# Reading the interface of a minibinder and a bacterial T9SS domain protein

The target was a bacterial T9SS C-terminal target domain-containing protein, and the sequence used may be just one domain of it.

Target sequence: MKYLAIFLFLILTKFTFAQQVQNIDTISIDEYKMESIYLPPVLNEISTLEYEKEDQSMASFWGLNDSDSKPEIYRFNAKTGEIINTIFISNAPNIDWEEISSDDHRIYFADFGNNLGKRKDLAIYFIEKTNIDYSKSYQQLKAEKIEFYYPEQETFQFKNMTTNWDAEAFFVCDNQLHIFTKEWSNLATTHYIIPIDTAKKHAAKKVETFKTNYAVTAAFIDTDKNSPTKGIYLLGYTKEALAFISWFDLPEDNNQLFFTSQVKKISLPLGFTTQLGQLEGISVLPTENKVCFSGEEFKYKDFYAKQVVHCINNFTN

Starting binder, a 65-residue minibinder: MKTVDELREEFNELVKLTVEIFSDLIKNGGDDGYTKEELREQLKRELESTKKYYSSRIEKQKRKE

Predicted structure:
């Protein structure tokens, strides 16, 4: 009687676990042609892609370099890699800039890289799109600053690849900032939200955790329900350097839960970062029906991979 | 669509690249804050992951060919 009840309970929990992973389809990269463009050396540590949608005269992305780089964001041609616009941010030093996201009014860029878990100065900056002169190849702007912290973080000293309070991924959605942690210890991402408010330092609100089975390095959202590329995108790789894209269907309006069992999901293993580059940016080209992801430069003796954008035909349909 | 032979060549090139990088890192005494033994274990895990990923793709492609 007890062993039969325990056995039925284990069967039920196995079925519940299977339901938690349902609506996930694992697809093969072998079904998709990859096209690559190489970026100029100024983007050698490119860590983000953000589709530019205000200037539709050409397909272009915004990008930036991570730590120890100039405090500059770059707009570049999505077909050639040619730099079109450079914006120097005079009041936002690049401590560890990681990602760009945008809404209709603003470009946001995050200084929240925290590989060792030591930082107490995490921030997301923004500039107003109305202050950008797209006719200038170079311009200087000042940014507004949004400060935050993780209230659950009690330890501020970690060995590399062990902290759960590193982040390289965020996007803006529904007038909120959505942050996705890079969790090497758990191989998961925790979804945090902060308000777009410069008046105080915010306690990041934990919303959910999703077991990606890789460390998340980038996120992107296409909220246009008429877009063929609509959805939520996560990018990252395992400790063994196998890279993945995860796609998630859009939630109902004002729903903050992105990763529930009911959400339609796709998992796409891309290949190894030793060949693809260290993949840290993801975006789309909706009019061309493509998903794009970026890798930074890698040099090691006779082995050289240039900073690159890879694009594949849309896989989310 | 890549052929079985193309997948085998990708696998071989990736293994060669991975072994050469790790062999040099191990020779230099773990300059990235990792010990030689940690680097050897990491190399083993990467090669096992590479083999698993390519074996799956090659087996799938053989069924089509």
């Amino acid at each position: 009687m007890k062993y039969l009840a325990i056995f039925l309970f284990l069967i039920l929990t196995k079925f519940t676990f299977a339901q938690q992973v349902q609506n996930i389809d694992t697809i093969s990269i072998d079904e998709y042609k990859m096209e690559s463009i190489y970026l100029p050396p100024v983007l050698n540590e490119i860590s983000t892609l953000e589709y530019e949608k205000e200037d539709q005269s050409m397909a272009s992305f915004w990008g930036l370099n991570d730590s120890d780089s100039k405090p500059e964001i770059y707009r570049f041609n999505a077909k050639t890699g040619e730099i079109i616009n450079t914006i120097f941010i005079s009041n936002a030093p690049n401590i560890d800039w990681e990602e760009i996201s945008s809404d209709d009014h603003r470009i946001y860029f995050a200084d929240f890289g925290n590989n060792l878990g030591k930082r107490k100065d995490l921030a997301i900056y923004f500039i107003e799109k109305t202050n950008i002169d797209y006719s200038k190849s170079y311009q200087q702007l000042k940014a507004e600053k949004i400060e935050f912290y993780y209230p659950e973080q009690e330890t501020f000293q970690f060995k590399n690849m062990t902290t759960n309070w590193d982040a390289e991924a965020f996007f803006v959605c529904d007038n909120q900032l959505h942050i996705f942690t890079k969790e090497w210890s758990n191989l998961a991402t925790t979804h945090y939200i902060i308000p777009i408010d410069t008046a105080k330092k915010h306690a990041a609100k934990k919303v959910e955790t999703f077991k990606t089975n890789y460390a998340v390095t980038a996120a992107f959202i296409d909220t246009d329900k008429n877009s063929p590329t609509k959805g939520i995108y996560l990018l990252g790789y395992t400790k063994e350097a196998l890279a993945f894209i995860s796609w998630f269907d859009l939630p109902e309006d004002n729903n903050q839960l992105f990763f529930t069992s009911q959400v339609k999901k796709i998992s796409l293993p891309l290949g190894f970062t030793t060949q693809l580059g260290q993949l840290e940016g993801i975006s789309v080209l909706p009019t061309e029906n493509k998903v794009c992801f970026s890798g930074e430069e890698f040099k090691y003796k006779d082995f050289y991979a240039k900073q690159v954008v890879h694009c594949i035909n849309n896989f989310t349909n | 669509m890549k052929t079985v032979d193309e997948l085998r060549e990708e696998f071989n090139e990736l293994v060669k690249l991975t072994v050469e990088i790790f062999s040099d890192l191990i020779k230099n005494g773990g300059d990235d804050g990792y010990t030689k033994e940690e680097l050897r274990e990491q190399l083993k895990r990467e090669l096992e992951s590479t083999k698993k990923y390519y074996s799956s793709r090659i087996e799938k492609q053989k069924r089509k060919e």

The binder met the target with two helices. On the first, Leu14 and Leu17 lay against a patch formed by the target's Phe272, Thr274, Gln275 and Phe303, while Ile21, Asp24 and Leu25 gathered around the target's Tyr300. On the second, Ser49, Thr50, Tyr53 and Tyr54 surrounded the target's Phe272.

Charged groups bordered this surface. The binder's Gln42, Arg45 and Glu46 faced a target loop carrying Lys239 and Glu240, and farther along, the binder's Arg57 and Lys64 formed salt bridges with the target's Asp30 and Glu31.

All structures and binding effects described here were computed, and none was measured. Each design made one swap in the working design, meaning the best one up to that point, and was compared with it.

## Glu10 to Leu

With Leu in place of Glu10, the binder's engagement with the target was predicted to be impaired. Glu10, on the first helix, had only grazed the target's Gln275. Leu10 made a backbone hydrogen bond to that residue, which owed nothing directly to its hydrophobic side chain. Elsewhere, the binder's Leu17 lost touch with the target's Thr274, and the binder's Tyr53 moved its hydrogen bond from the backbone of the target's Pro269 to that of Gly271. The swap may have shifted the fit without finding a useful hydrophobic partner.

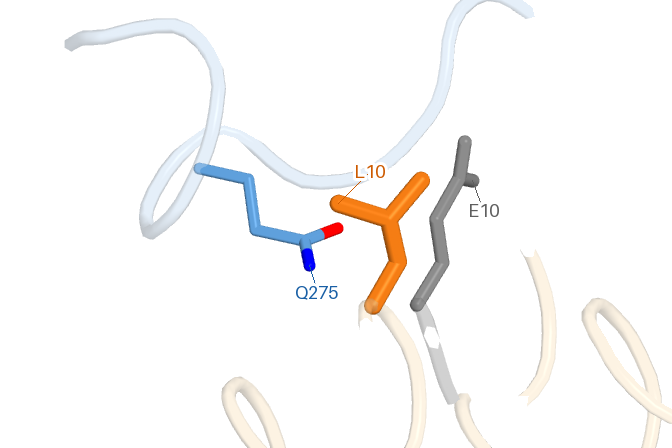
Glu10 to Leu beside the target's Gln275, with the old side chain in gray, the new one in orange and target residues in blue. In every panel, a dashed line is a polar contact in that particular model; a bond that most other predictions lack is treated as absent in the text.

## Ser49 to Phe

The Ser49 to Phe mutant was expected to bind far less avidly than the working design. Ser49, on the second helix, had nestled against the target's Glu240 and Phe272. With Phe there, the binder could not be placed reliably on the target, so there were no new contacts to interpret. A plausible inference is that serine occupied a space too tight for an aromatic ring.

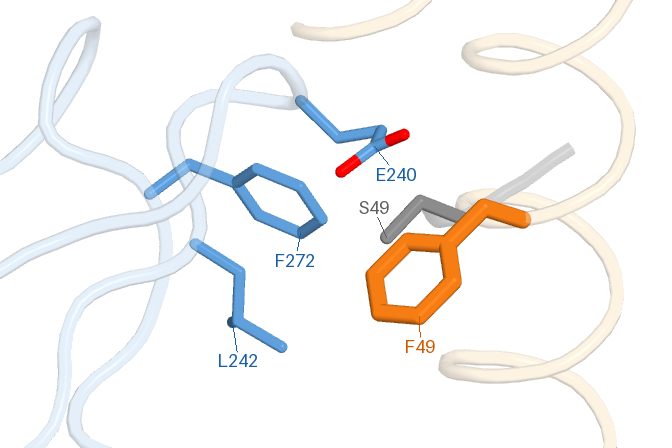
Ser49 to Phe, with the target's Glu240, Leu242 and Phe272.

## Ile21 to Trp

Relative to the working design, Ile21 to Trp made the predicted interaction weaker. Ile21, on the first helix, had rested against the target's Tyr300. Trp kept that contact and also reached the target's Phe298. Adding an indole ring to an aromatic patch looks attractive, and the contacts alone did not explain the loss, though the larger ring may have fitted less comfortably.

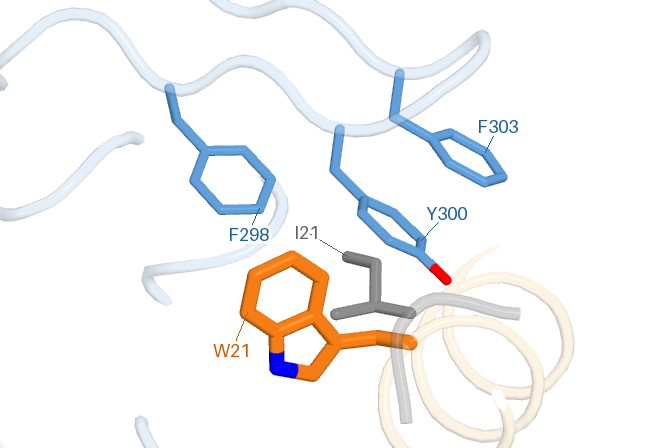
Ile21 to Trp, with the target's Phe298, Tyr300 and Phe303.

## Glu46 to Met

When the binder took on Glu46 to Met, its modelled engagement with the target was enhanced. Glu46, on the second helix, had lain against the target's Glu240, bringing acidic side chains together. Met kept the contact with a neutral, flexible chain, which probably relieved repulsion while still filling the space. The gain came even though the binder's Lys64 lost its salt bridge to the target's Glu31. Met46 was carried into the working design.

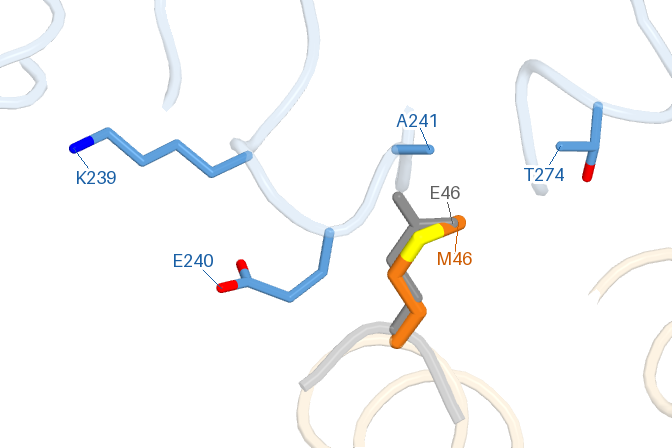
Glu46 to Met, with the target's Lys239, Glu240, Ala241 and Thr274.

## Leu14 to Glu

The Leu14 to Glu mutant was predicted to bind about as well as the working design. Leu14, on the first helix, had touched the target's Phe272 and Gln275. Glu stayed against Phe272 and made hydrogen bonds to the target's Thr274 and Gln275. Meanwhile, the binder's Ser49 lost contact with Phe272 and its Lys64 bridge returned. The new polar contacts may have just repaid the cost of drawing a carboxylate away from water. Leu14 stayed.

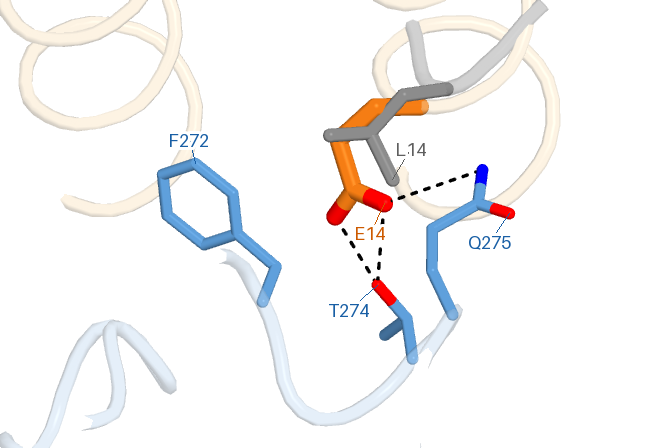
Leu14 to Glu, with the target's Phe272, Thr274 and Gln275.

## Leu17 to Val

Compared with the working design, Leu17 to Val left the computed interaction about as strong as before. Leu17, on the first helix, had spanned the target's Thr274 and Phe303, whereas the shorter Val reached only Phe303. This suggested that the contact with Thr274 contributed little. The working design kept Leu17.

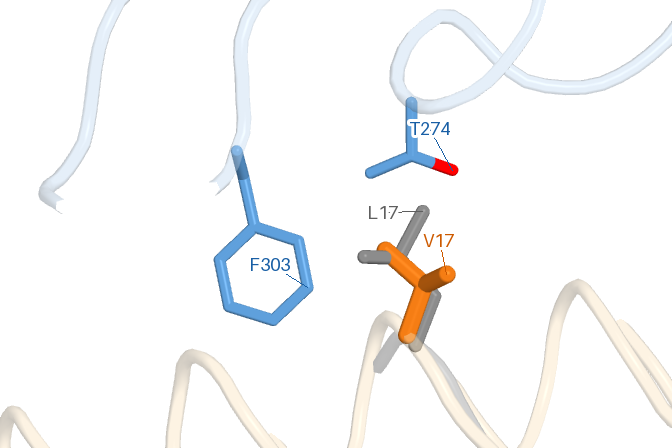
Leu17 to Val, with the target's Thr274 and Phe303.

## Met46 to Leu

With Met46 swapped to Leu, engagement with the target was predicted to be severely impaired. Leu touched the target's Glu240, as Met had, and also met the target's Phe272, while the binder's Tyr54 lost its contact with that ring. Both Met and Leu lack the original negative charge, so neutrality alone was evidently not enough. Shape probably mattered too: Met is slender and can bend around its neighbors, whereas branched Leu may have crowded them. Met46 remained.

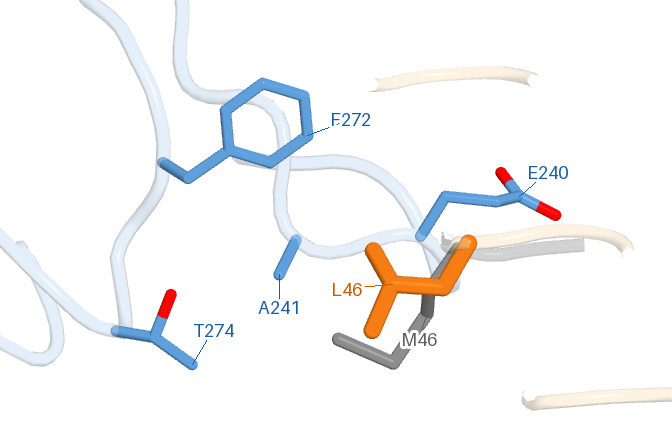
Met46 to Leu, with the target's Glu240, Ala241, Phe272 and Thr274.

## Gln42 to Asp

The Gln42 to Asp mutant was expected to bind less avidly than the working design. Gln42, on the second helix, had made a hydrogen bond to the backbone of the target's Lys239. Asp made no lasting contact with the target, and the binder's Tyr54 also slipped off the target's Phe272. Asp is shorter than Gln, has no side-chain hydrogen to donate and brings negative charge toward an acidic neighbor, any of which could have contributed.

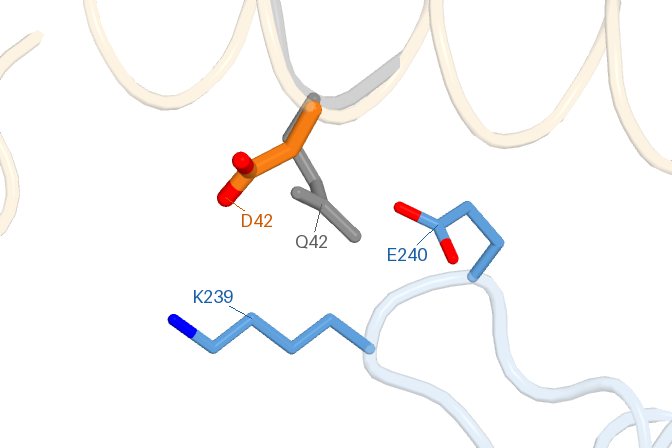
Gln42 to Asp, with the target's Lys239 and Glu240.

## Gln42 to Glu

Relative to the working design, Gln42 to Glu made the predicted interaction much weaker. The hydrogen bond to the target's Lys239 backbone disappeared, and the new carboxylate sat close to the like charge of the target's Glu240. The binder's Tyr34 and Glu38 found new partners in the target's Asn160 and Lys159, but its Leu25 lost contact with the target's Tyr300.

Glu is nearly the same size as Gln, so restoring the length did not rescue an acid here. Together, the two swaps suggested that the neutral amide mattered, and that the longer acid fared worse because it carried its charge nearer Glu240.

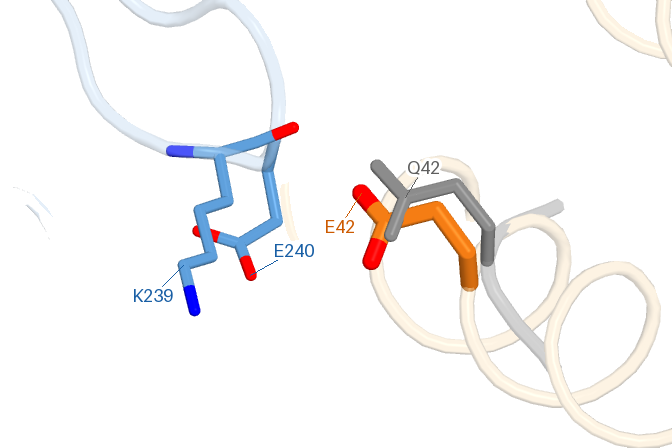
Gln42 to Glu, with the target's Lys239 and Glu240.

## Leu17 to Phe

When Leu17 became Phe, the binder's modelled engagement with the target was essentially preserved. Phe lay against the target's Thr274 and Phe303, just as Leu had. With Val, Leu and Phe all performing similarly, this position appeared to accept hydrophobic side chains of several sizes without rewarding bulk. Leu17 again stayed.

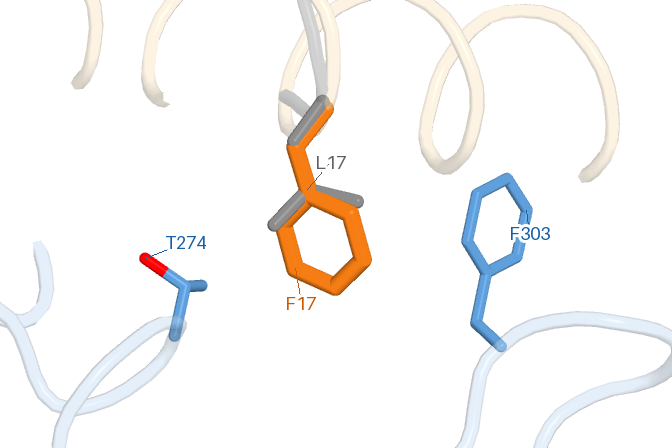
Leu17 to Phe, with the target's Thr274 and Phe303.

## Arg45 to Ala

The Arg45 to Ala mutant was predicted to bind much as the working design did. Arg45, on the second helix, had leaned against the target's Glu240 and formed a salt bridge with it. Ala only brushed that residue, while the binder's Lys64 regained its bridge to the target's Glu31. Salt bridges exposed to water often contribute little, which may be why this one seemed dispensable. The swap was not kept.

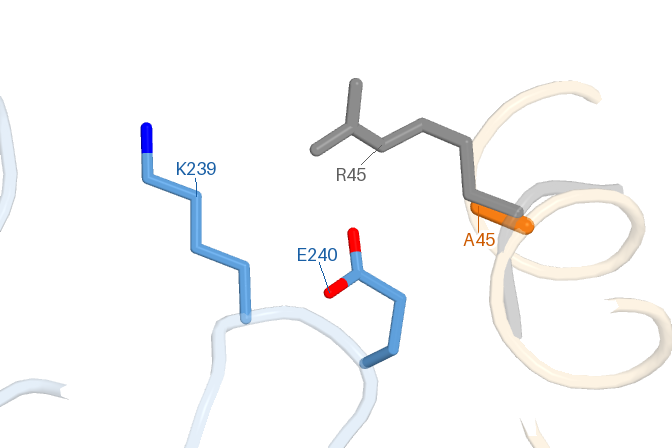
Arg45 to Ala, with the target's Lys239 and Glu240.

## Glu48 to Lys

Against the working design, Glu48 to Lys made the computed interaction neither clearly stronger nor weaker. Neither side chain at this second-helix position held a contact with the target, so the charge reversal probably faced solvent. The binder's Lys64 bridge still reappeared and its Tyr54 left the target's Phe272, a reminder that such contacts could come and go with little consequence. Glu48 was retained.

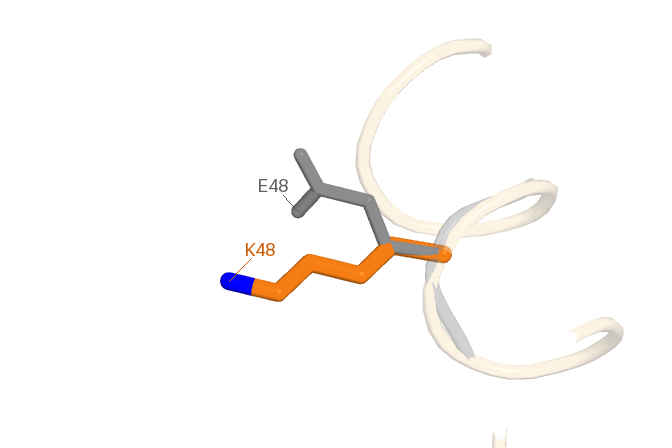
Glu48 to Lys, with no target residue near enough to be drawn.

## Thr50 to Gln

With Gln replacing Thr50, engagement with the target was predicted to be enhanced. Both residues sat against the target's Phe272. The binder's Tyr54 lost contact with that ring and its Lys64 bridge returned, but the same changes had accompanied the neutral Glu48 swap, so they did not explain the gain. Gln may have covered the ring better with its longer chain, and it generally suits a helix better than beta-branched Thr. Gln50 joined Met46 in the working design.

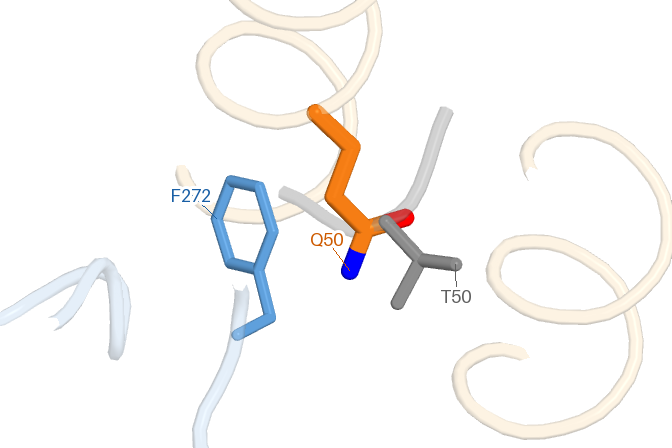
Thr50 to Gln, with the target's Phe272.

## Arg57 to Glu

The Arg57 to Glu mutant was expected to bind less avidly than the working design. Arg57, late in the second helix, had formed a salt bridge with the target's Asp30. Glu made a hydrogen bond to the target's Ser28 instead. The binder's Tyr54 gained contacts with the target's Phe272 and Gln275, but its Tyr53 lost the hydrogen bond to the target's Pro269 backbone, and its Leu25 left the target's Tyr300. Giving up a complementary charge beside Asp30 was a likely cause of the decline.

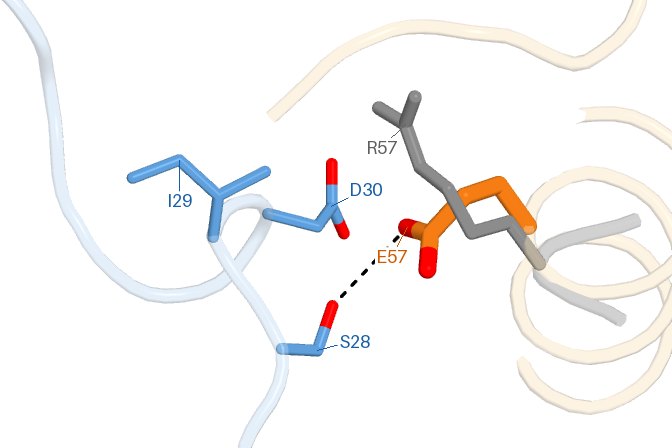
Arg57 to Glu, with the target's Ser28, Ile29 and Asp30.

## Met1 to Ser

Relative to the working design, Met1 to Ser left the predicted interaction about the same. Met1, in the loop at the binder's N-terminus, had touched the target's Asp30, and Ser made a hydrogen bond to that residue's backbone. Chain ends are often mobile, so neither contact may have counted for much. Met1 stayed.

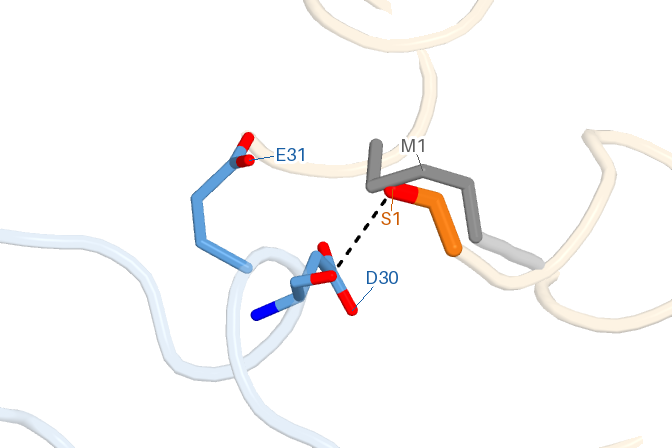
Met1 to Ser, with the target's Asp30 and Glu31.

## Arg57 to Trp

When the binder took on Arg57 to Trp, its modelled engagement with the target was impaired. Trp lay against the target's Ile29 and Asp30 but could not form a salt bridge. The binder's Tyr53 lost its hold on the target's Pro269, and the Lys64 bridge broke as well. Both an acid and an aromatic at position 57 had thus disturbed Tyr53, suggesting that the Arg57 bridge helped seat this end of the helix. Arg57 was kept.

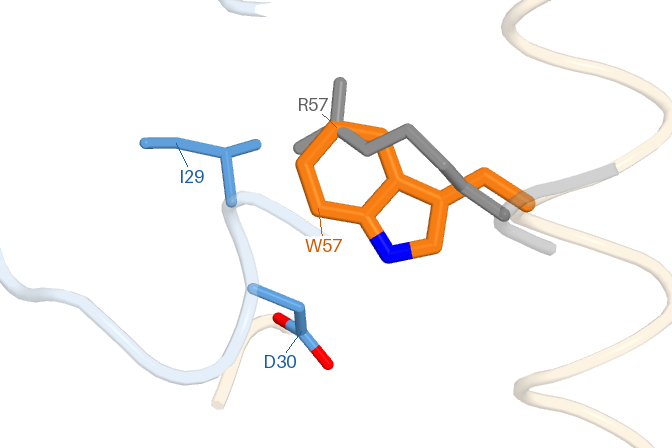
Arg57 to Trp, with the target's Ile29 and Asp30.

## The resulting design

The best design carried two swaps, Glu46 to Met and Thr50 to Gln. It was predicted to bind far better than the starting binder, and its interface was modelled with confidence.

Final sequence: MKTVDELREEFNELVKLTVEIFSDLIKNGGDDGYTKEELREQLKRMLESQKKYYSSRIEKQKRKE

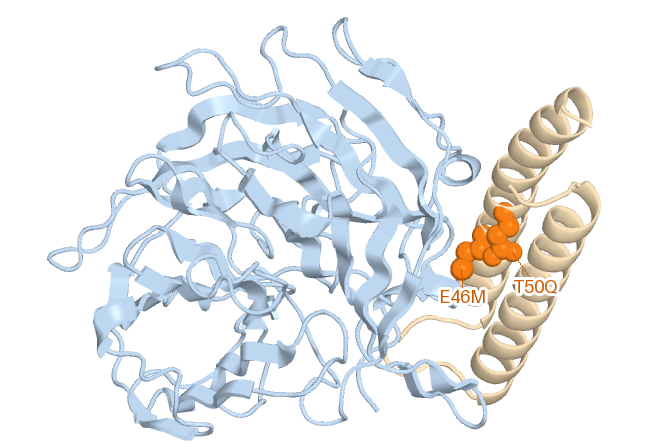
The whole final complex, with the target in pale blue, the binder in pale orange and the side chains that differ from the start as orange spheres.

## What this target wants from a binder

The predictions favored a close fit of the second helix against the target's Glu240 and Phe272. On the binder, that meant small Ser at position 49, slender neutral Met at 46 and Gln at 50. Tyr53 lay against the target's Leu242, Pro269, Gly271 and Phe272 and looked central, although it was never swapped. On either side, the predictions favored the neutral amide of Gln42 for the target's Lys239 backbone and the positive charge of Arg57 for the target's Asp30.

The first helix covered the surface from the target's Phe272 to Tyr300 and Phe303, using Leu14, Leu17, Ile21, Asp24 and Leu25. Position 17 accepted several hydrophobic residues and position 14 accepted Glu, while the swaps at 1, 45 and 48 made little predicted difference.

The predictions argued against acids at binder positions 42 and 46, near the target's Glu240, and against giving up the positive charge at 57. They also disfavored Phe at 49, Leu at 46 or 10, and Trp at 21, where added bulk or hydrophobicity did not bring a better modelled fit.